Side-chain swaps in a minibinder against a gammaproteobacterial DUF192 protein

The target was DUF192, a protein from Gammaproteobacteria, and the sequence used may represent a single domain of it.

Target sequence: MGSTAVFAQQACVDTTTGLDAMQRKQITLTNDNGEEINLPVLVADNNFTRASGFQHICEYAIKRLFILFRYDHETHGSFHMNNVHAPLDLAVFNSMGKLIHLEYMQVYAEDYDKPLYTPPIPFQFALEATQDFFAKHHISVNGSYLKNFPKQ

The site combined a helical stretch, including Asn47, Phe48, Arg50 and Ala51, with loops spanning Gly53 to His56 and Tyr71 to Val84. Phe69 and Glu128 contributed from strands. The binder was a 65-residue minibinder that met this site through its second and fourth helices and its C-terminal tail.

Starting binder: NSEEEENEEILKRLAKALGMTRKQLSEFIYNLDFTEEEVLKKIRKKGSTKAVAAILEEIQEKFHQ

In silico complex, binder last:
């Protein structure tokens, strides 16, 4: 079976080679109220998986999944929504696991509206979740953090 | 043809330098909004597969999905 290069705007897939390559792990977040929230995540921890992200994945699948971008150092840069079929909220964390910034990322309009989302300070972890997930669980810069996740 | 064979060998070396399979390399390049032709051209211009691998890694760190 060859890889299908289905990148038409109207087509989406249940999974990609990139999504399948991400390791499944459990993480624990502590929210602004001190409550622990346990999440299954897909870990994007190399160039291939981080470039892949949720690109080309159908909306119903995006809504059920979490991607944790992980680096072995603090980094900076922008997140894009090219080929992403559902809105995503993004939480970024520093090397100590403190949530330091939230982005609210929208599906791109077809014509000329493709903003980049650029956290203003360095981060070592970034968690993509379905829209409103962080708000519903009281997860913000006001005291939330990523507990006990290996940095590498 | 020999040019196609040479291109494939260059791309295999690039995939190895990036720590990914040849199949993953094709998807990686595409997910960064490049084509394999563009990448091959850059490698030939720079004269170094390792240099282009480093450039692509830096681009990914600045351009996440």
């Amino acid at each position: 079976m060859g890889s299908t290069a289905v990148f038409a705007q109207q087509a989406c897939v249940d999974t990609t080679t990139g999504l399948d390559a991400m390791q499944r792990k459990q993480i624990t977040l502590t929210n602004d109220n001190g409550e622990e929230i346990n999440l299954p995540v897909l870990v994007a921890d190399n160039n291939f998986t981080r470039a892949s992200g949720f690109q080309h994945i159908c909306e119903y699948a995006i809504k059920r999944l979490f991607i944790l971008f992980r680096y072995d150092h603090e980094t900076h840069g922008s997140f894009h929504m090219n080929n992403v079929h559902a809105p995503l909220d993004l939480a970024v964390f520093n090397s100590m696991g403190k949530l330091i910034h939230l982005e609210y990322m929208q599906v791109y309009a077809e014509d000329y509206d493709k903003p980049l989302y650029t956290p203003p300070i360095p981060f070592q972890f970034a968690l993509e979740a379905t829209q409103d997930f962080f708000a519903k669980h009281h997860i913000s810069v006001n005291g939330s953090y990523l507990k006990n996740f290996p940095k590498q | 043809n020999s040019e196609e064979e040479e291109n494939e060998e260059i791309l295999k070396r690039l995939a190895k330098a990036l720590g990914m399979t040849r199949k993953q390399l094709s998807e990686f390049i595409y997910n960064l909004d490049f084509t394999e032709e563009e990448v091959l051209k850059k490698i030939r211009k720079k004269g170094s597969t390792k240099a282009v691998a480093a450039i692509l890694e830096e681009i990914q760190e600045k351009f996440h999905q």

All structures were computed, and each change in binding reflects how a structure prediction model rated the interface rather than any measurement. Every design was built on, and compared with, the best one so far, termed the reference.

The first swap, E4A, replaced a glutamate in the binder's first helix that had no steady contact with the target. Predicted binding was essentially unchanged, and the starting design remained the reference. Ala4 made no steady contact either, consistent with a position outside the interface.

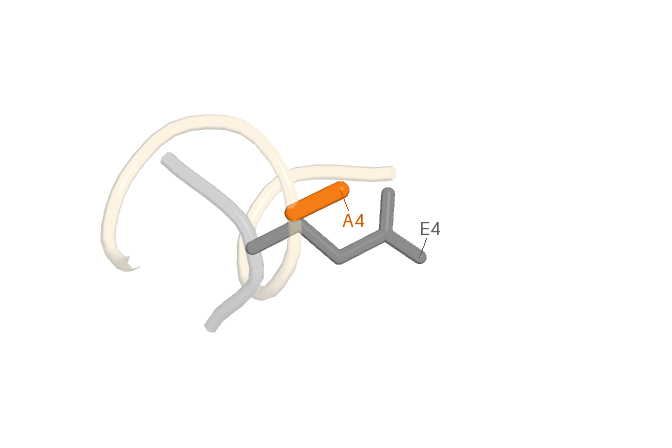
The E4A swap, with the old side chain in gray and the new one in orange; target residues, blue in these close-ups, are too distant to appear here. Throughout, dashed lines are the polar contacts of just the one model drawn; only those that persist from model to model count as bonds in the text.

E57M and E61G were combined in the fourth helix, where Glu57 had packed against the target's Asn47 and Glu61 against its Tyr71. This design scored below the reference. Met57 still reached Asn47, but Gly61 only grazed the target's His76 and Gly77, and binder Gln60 lost its hydrogen bond to Arg50. Glycine removes packing surface and tends to loosen helices, a plausible cause, although the swaps were not separated.

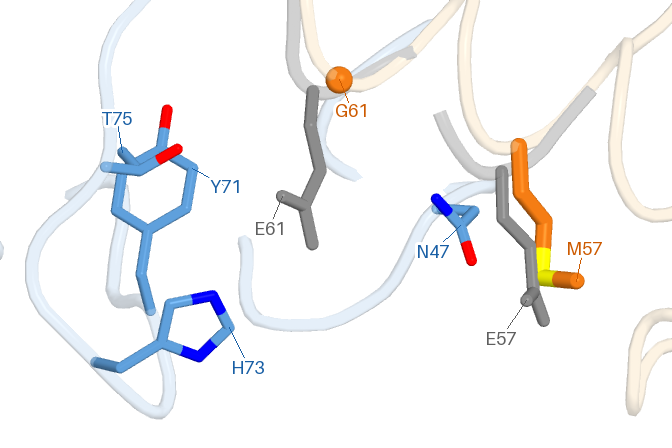
E61G and E57M, shown with target Asn47, Tyr71, His73 and Thr75.

M20S and Q24V altered two binder residues that both rested on the target's Phe48. Predicted binding was greatly reduced, and the binder could no longer be placed with confidence. Both replacements were shorter and may have left the aromatic ring poorly covered.

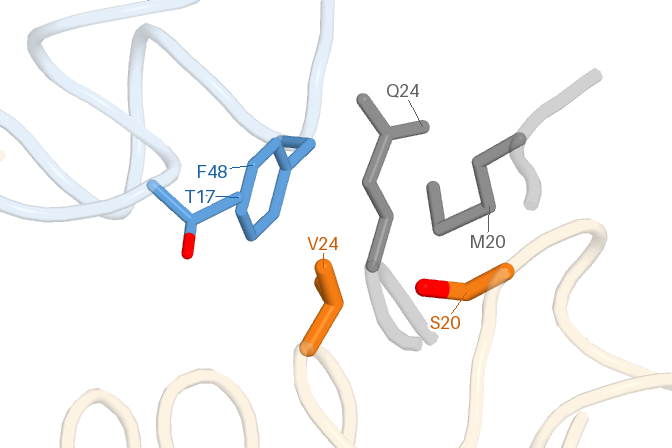
Q24V and M20S, shown with target Thr17 and Phe48.

K23M replaced a second-helix lysine that only brushed the target's Thr17. The swap was predicted to be tolerated, with no clear gain, and was not retained. Met23 had no steady target contact, suggesting that this peripheral position contributed little.

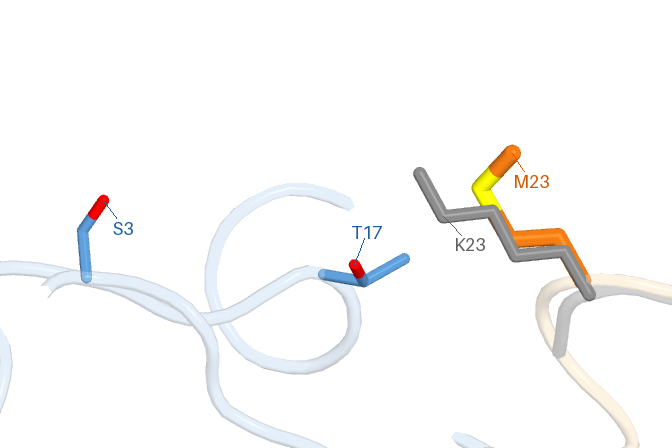
K23M, shown with target Ser3 and Thr17.

Q24Y was paired with E61D, changing the binder residues that packed on the target's Phe48 and Tyr71, respectively. The design was far inferior by the score and yielded no reliable binding arrangement. Tyrosine may have been too bulky beside Phe48, or aspartate too short to replace Glu61, but there were no dependable contacts to decide the matter.

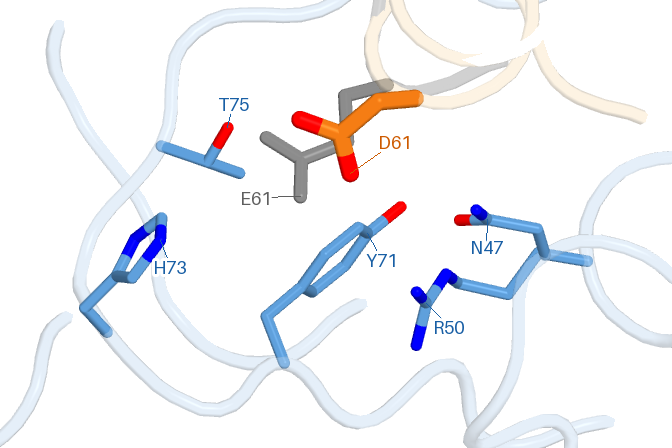
E61D, shown with target Asn47, Arg50, Tyr71, His73 and Thr75.

H64Y changed a tail histidine that packed against the target's Tyr71, Gly77 and Phe79, hydrogen-bonded to Tyr71 and the Ser78 backbone, and paired its own backbone with Ser78 and His80. The swap was expected to reduce affinity. Tyr64 kept the backbone pairing, extended its packing to Phe69 and Phe123, and bonded to Thr75 and the His76 backbone instead of the histidine's side-chain partners. Binder Gln60 lost its hydrogen bond to Asn47, so the larger ring may have disturbed the neighboring fit despite touching more of the target.

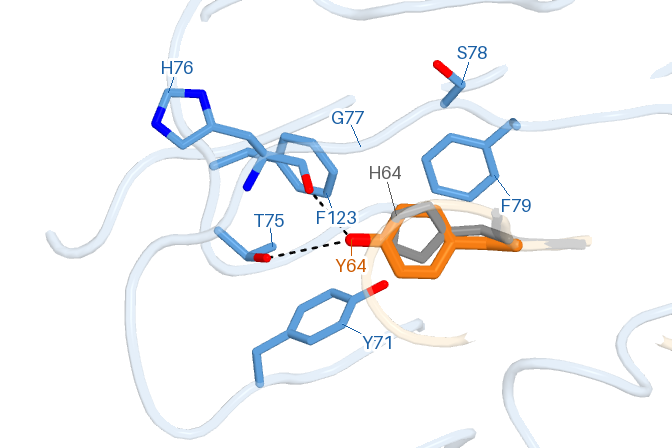
H64Y, shown with target Tyr71, Thr75 to Phe79, and Phe123.

Q24Y was then combined with Q65E. Binder Gln24 had lain against Phe48, while the terminal Gln65 packed among the target's Gly53, Gln55, His80 and Val84 and hydrogen-bonded to Glu128 and the backbones of Arg50, Phe54 and His80. The pair was predicted to be severely damaging, and the model found no convincing placement. Glutamate at position 65 would bring a negative charge near Glu128, but Q24Y had already accompanied a similar collapse and might have sufficed.

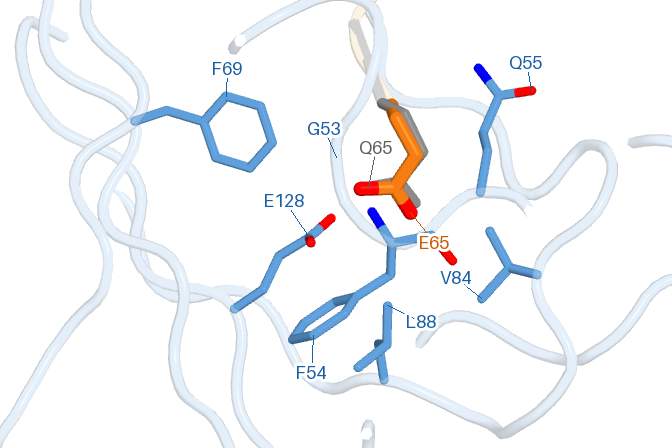
Q65E, shown with target residues including Gly53, Gln55, Val84 and Glu128.

K23F and Q65M replaced the binder lysine at the edge of Thr17 and the terminal glutamine bonded to Glu128. Predicted binding was reduced. Phe23 remained marginal, while Met65 left the glutamine's pocket for the target's Phe69, Tyr71 and Gly77 to Phe79, and binder His64 lost its backbone pairing with His80. Methionine cannot reproduce an amide's hydrogen bonds, which probably explains the shifted tail, although K23F was not tested alone.

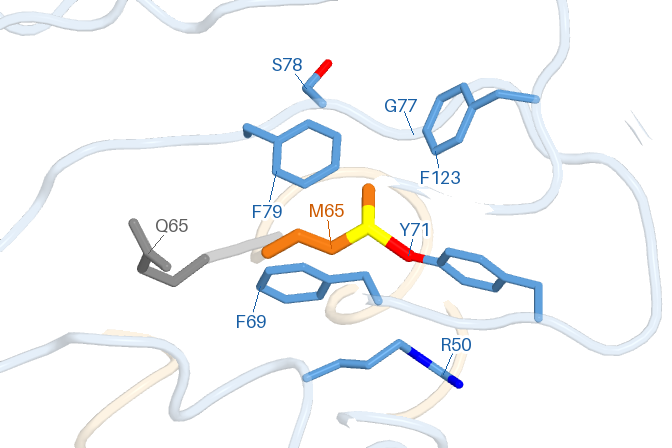
Q65M, shown with target residues including Arg50, Phe69, Tyr71 and Phe79.

N1M and Y30E changed the binder's first residue, which had no steady contact, and a second-helix tyrosine that packed on the target's Phe7. This design scored above the reference and replaced it, carrying both swaps forward. Glu30 formed a hydrogen bond with the target's His56, and binder Asn31 gained packing on Ser52. Met1 stayed away from the target, making the carboxylate-histidine pairing the likelier source of the gain, though neither swap was isolated.

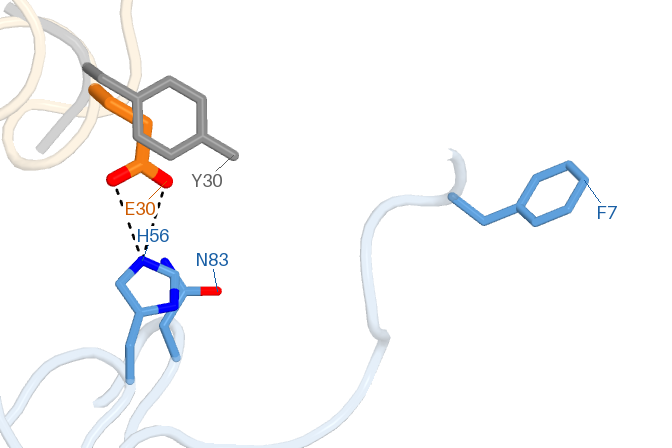
Y30E, shown with target Phe7, His56 and Asn83.

N31M replaced a binder asparagine that packed on the target's Ala51, Ser52 and Gln55 and bonded to Gln55 through its backbone. The result was inferior by the score. Met31 packed on Phe48, Ala51 and Ser52 but lost Gln55, and the bond between binder Glu30 and His56 disappeared. A short polar residue apparently held this part of the helix against the loop better than a long hydrophobic one.

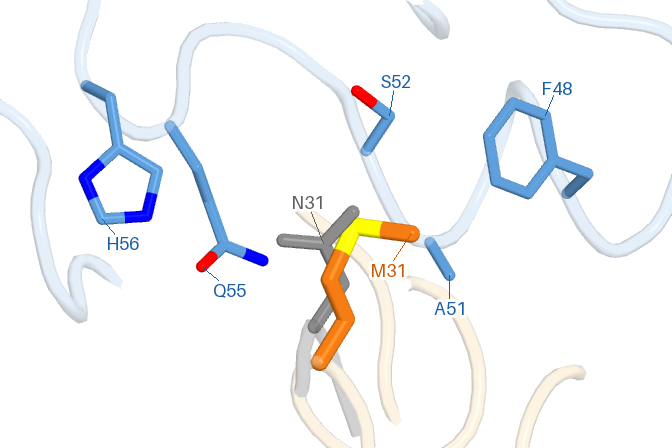
N31M, shown with target Phe48, Ala51, Ser52, Gln55 and His56.

F63L and Q65K both fell in the tail, where Phe63 had packed on the target's His80 and Leu116 and Gln65 had bonded to Glu128. Together they were expected to reduce affinity sharply. Leu63 kept both packing partners, and Lys65 formed a salt bridge with Glu128 while losing contact with Gly53 and Phe54. Binder Glu61 also moved off Tyr71. The pocket may favor a neutral amide, but the contacts did not explain the size of the drop.

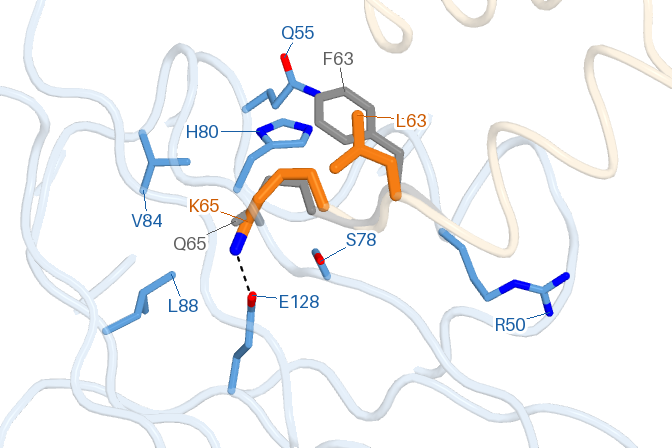
Q65K and F63L, shown with target residues including Gln55, Ser78, His80 and Glu128.

Q65R alone changed the terminal glutamine, which sat against the target's Gly53 to Gln55, His80 and Val84 and bonded to Glu128. It scored below the reference. Arg65 made a salt bridge with Glu128 but gave up packing on Gly53, Phe54 and Val84, and binder Phe63 lost His80. As with lysine, charge complementarity seemed not to compensate for a poorer fit.

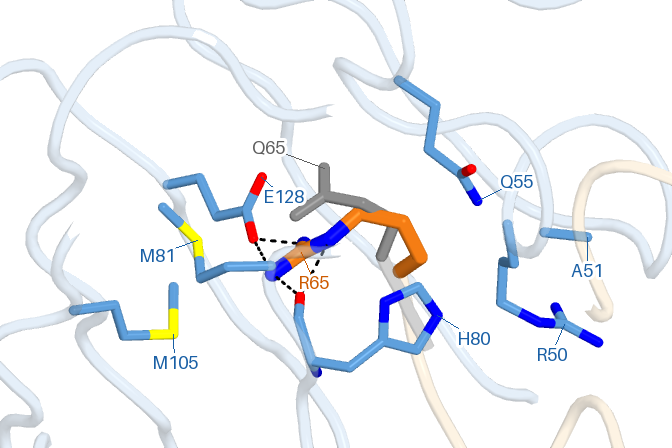
Q65R, shown with target residues including Arg50, Gln55, His80 and Glu128.

In the design combining E27A and K62I, binder Glu27 had bonded to Thr17 and packed on Phe48, while Lys62 had paired with Ser78 through the backbone. The combination was predicted to be damaging. Ile62 preserved the backbone bond, whereas Ala27 scarcely reached either partner. Shortening Glu27 was the more evident cause, although a cost from isoleucine could not be excluded.

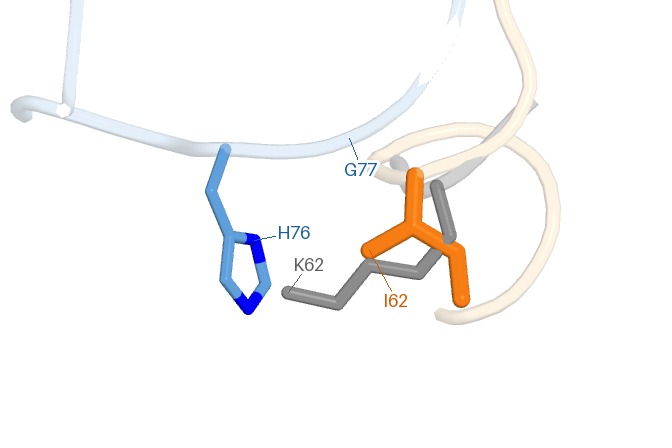
K62I, shown with target His76 and Gly77.

E30H and F63V replaced the binder glutamate bonded to His56 and the phenylalanine lying on His80 and Leu116. Predicted binding was reduced. His30 made only glancing contact with His56, and Val63 retained His80 but fell short of Leu116. Either the lost hydrogen bond or the smaller hydrophobic surface could have been responsible.

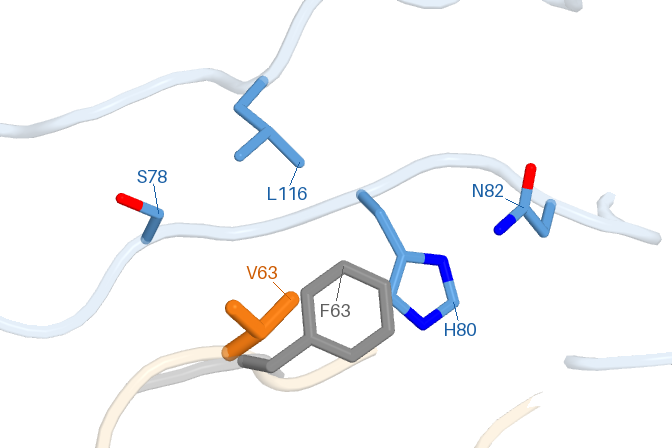
F63V, shown with target Ser78, His80, Asn82 and Leu116.

Q24E and Q60L changed two binder glutamines, the first resting on Phe48 and the second bonding to Asn47 and Arg50 and packing on Asn47 and Ala51. The design was inferior by the score. Glu24 stayed on Phe48, but Leu60 kept only the Asn47 packing. Binder Phe28 lost Asn47 and Ala51, and Glu30 lost His56, suggesting that one or both swaps had shifted the second helix.

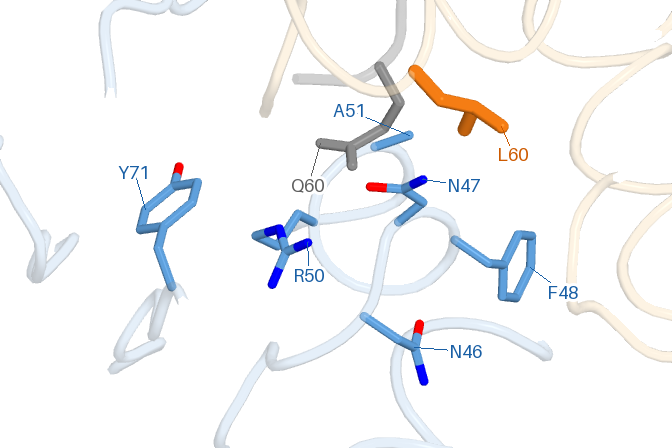
Q60L, shown with target residues including Asn47, Phe48, Arg50 and Ala51.

H64P replaced the tail histidine that bonded to the target's Tyr71, Ser78 and His80 and packed on Tyr71, Gly77 and Phe79. The swap was expected to enhance affinity, and this design became the reference. Pro64 gave up the bonds to Tyr71 and Ser78, kept the backbone pairing with His80, and packed on Phe69 and Phe79. Nearby, binder Glu57 gained a hydrogen bond to Asn47 and Glu61 gained one to Thr75. Unlike the bulkier tyrosine, proline may have fitted compactly against the aromatic rings while stiffening the tail in a suitable shape.

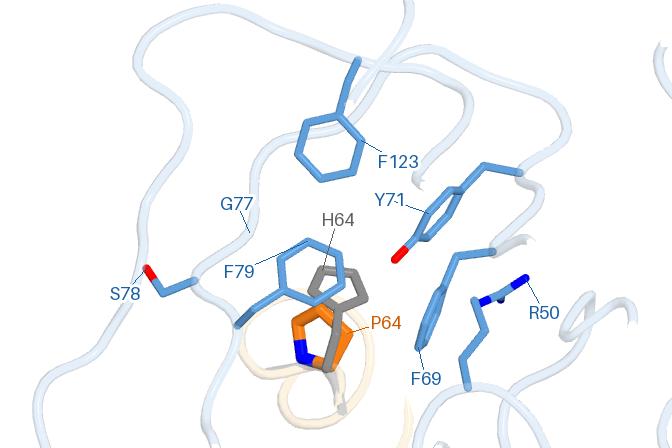
H64P, shown with target residues including Phe69, Tyr71, Ser78 and Phe79.

E27L and Q60W replaced binder Glu27, which bonded to Thr17 and packed on Thr17 and Phe48, and Gln60, which lay against Asn47, Arg50 and Ala51. This design scored far below the reference, and its position on the target was uncertain. Leucine could not supply the Thr17 bond, and tryptophan may have crowded the target helix, but their effects could not be distinguished.

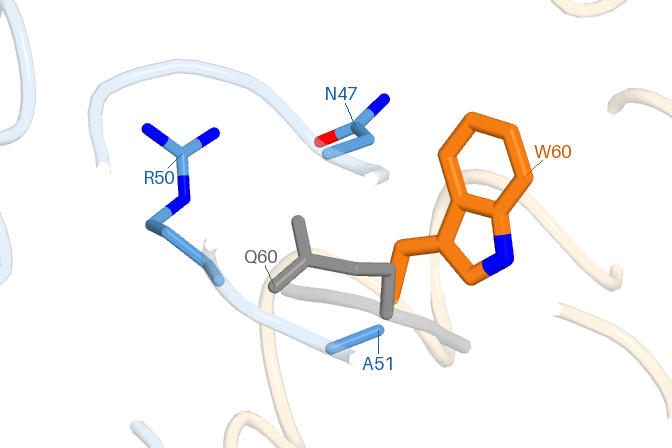
Q60W, shown with target Asn47, Arg50 and Ala51.

The best design overall carried N1M, Y30E and H64P. It scored far above the starting binder, and its interface was predicted with confidence.

Final binder: MSEEEENEEILKRLAKALGMTRKQLSEFIENLDFTEEEVLKKIRKKGSTKAVAAILEEIQEKFPQ

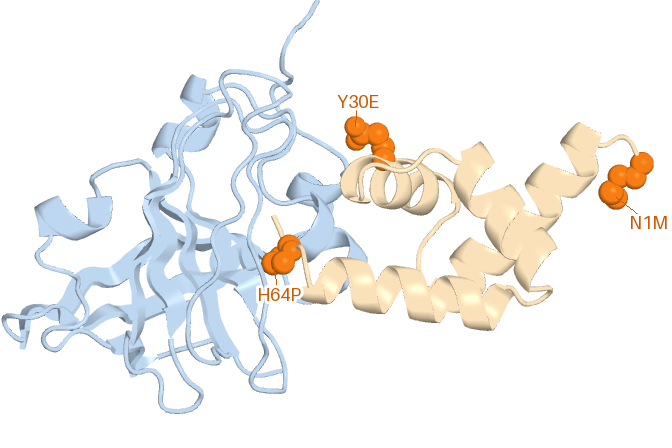
The final complex, with the target in pale blue, the binder in pale orange and the side chains that differ from the start as orange spheres.

The predictions favored a binder that covered the target's Phe48 with Met20, Gln24, Glu27 and Phe28, with Glu27 also bonding to Thr17. They favored glutamate at binder position 30 facing His56, a short polar Asn31 beside Gln55, and polar residues at 57, 60 and 61 along Asn47, Arg50 and the loop bearing His73 and Thr75. In the tail, they favored backbone pairing with Ser78 and His80, a large hydrophobic residue at 63 reaching Leu116, a compact proline at 64 against Phe69 and Phe79, and a neutral glutamine at 65 bonded to Glu128. Binder positions 4 and 23 appeared permissive.

The clearest swaps to avoid, by prediction, were methionine at 31, tyrosine at 64 and arginine at 65, each unfavorable alone. Paired swaps also argued, less directly, against shortening the residues around Phe48, adding bulky aromatics at 24 or 60, shortening Glu61, or placing other charged or hydrophobic side chains at 65.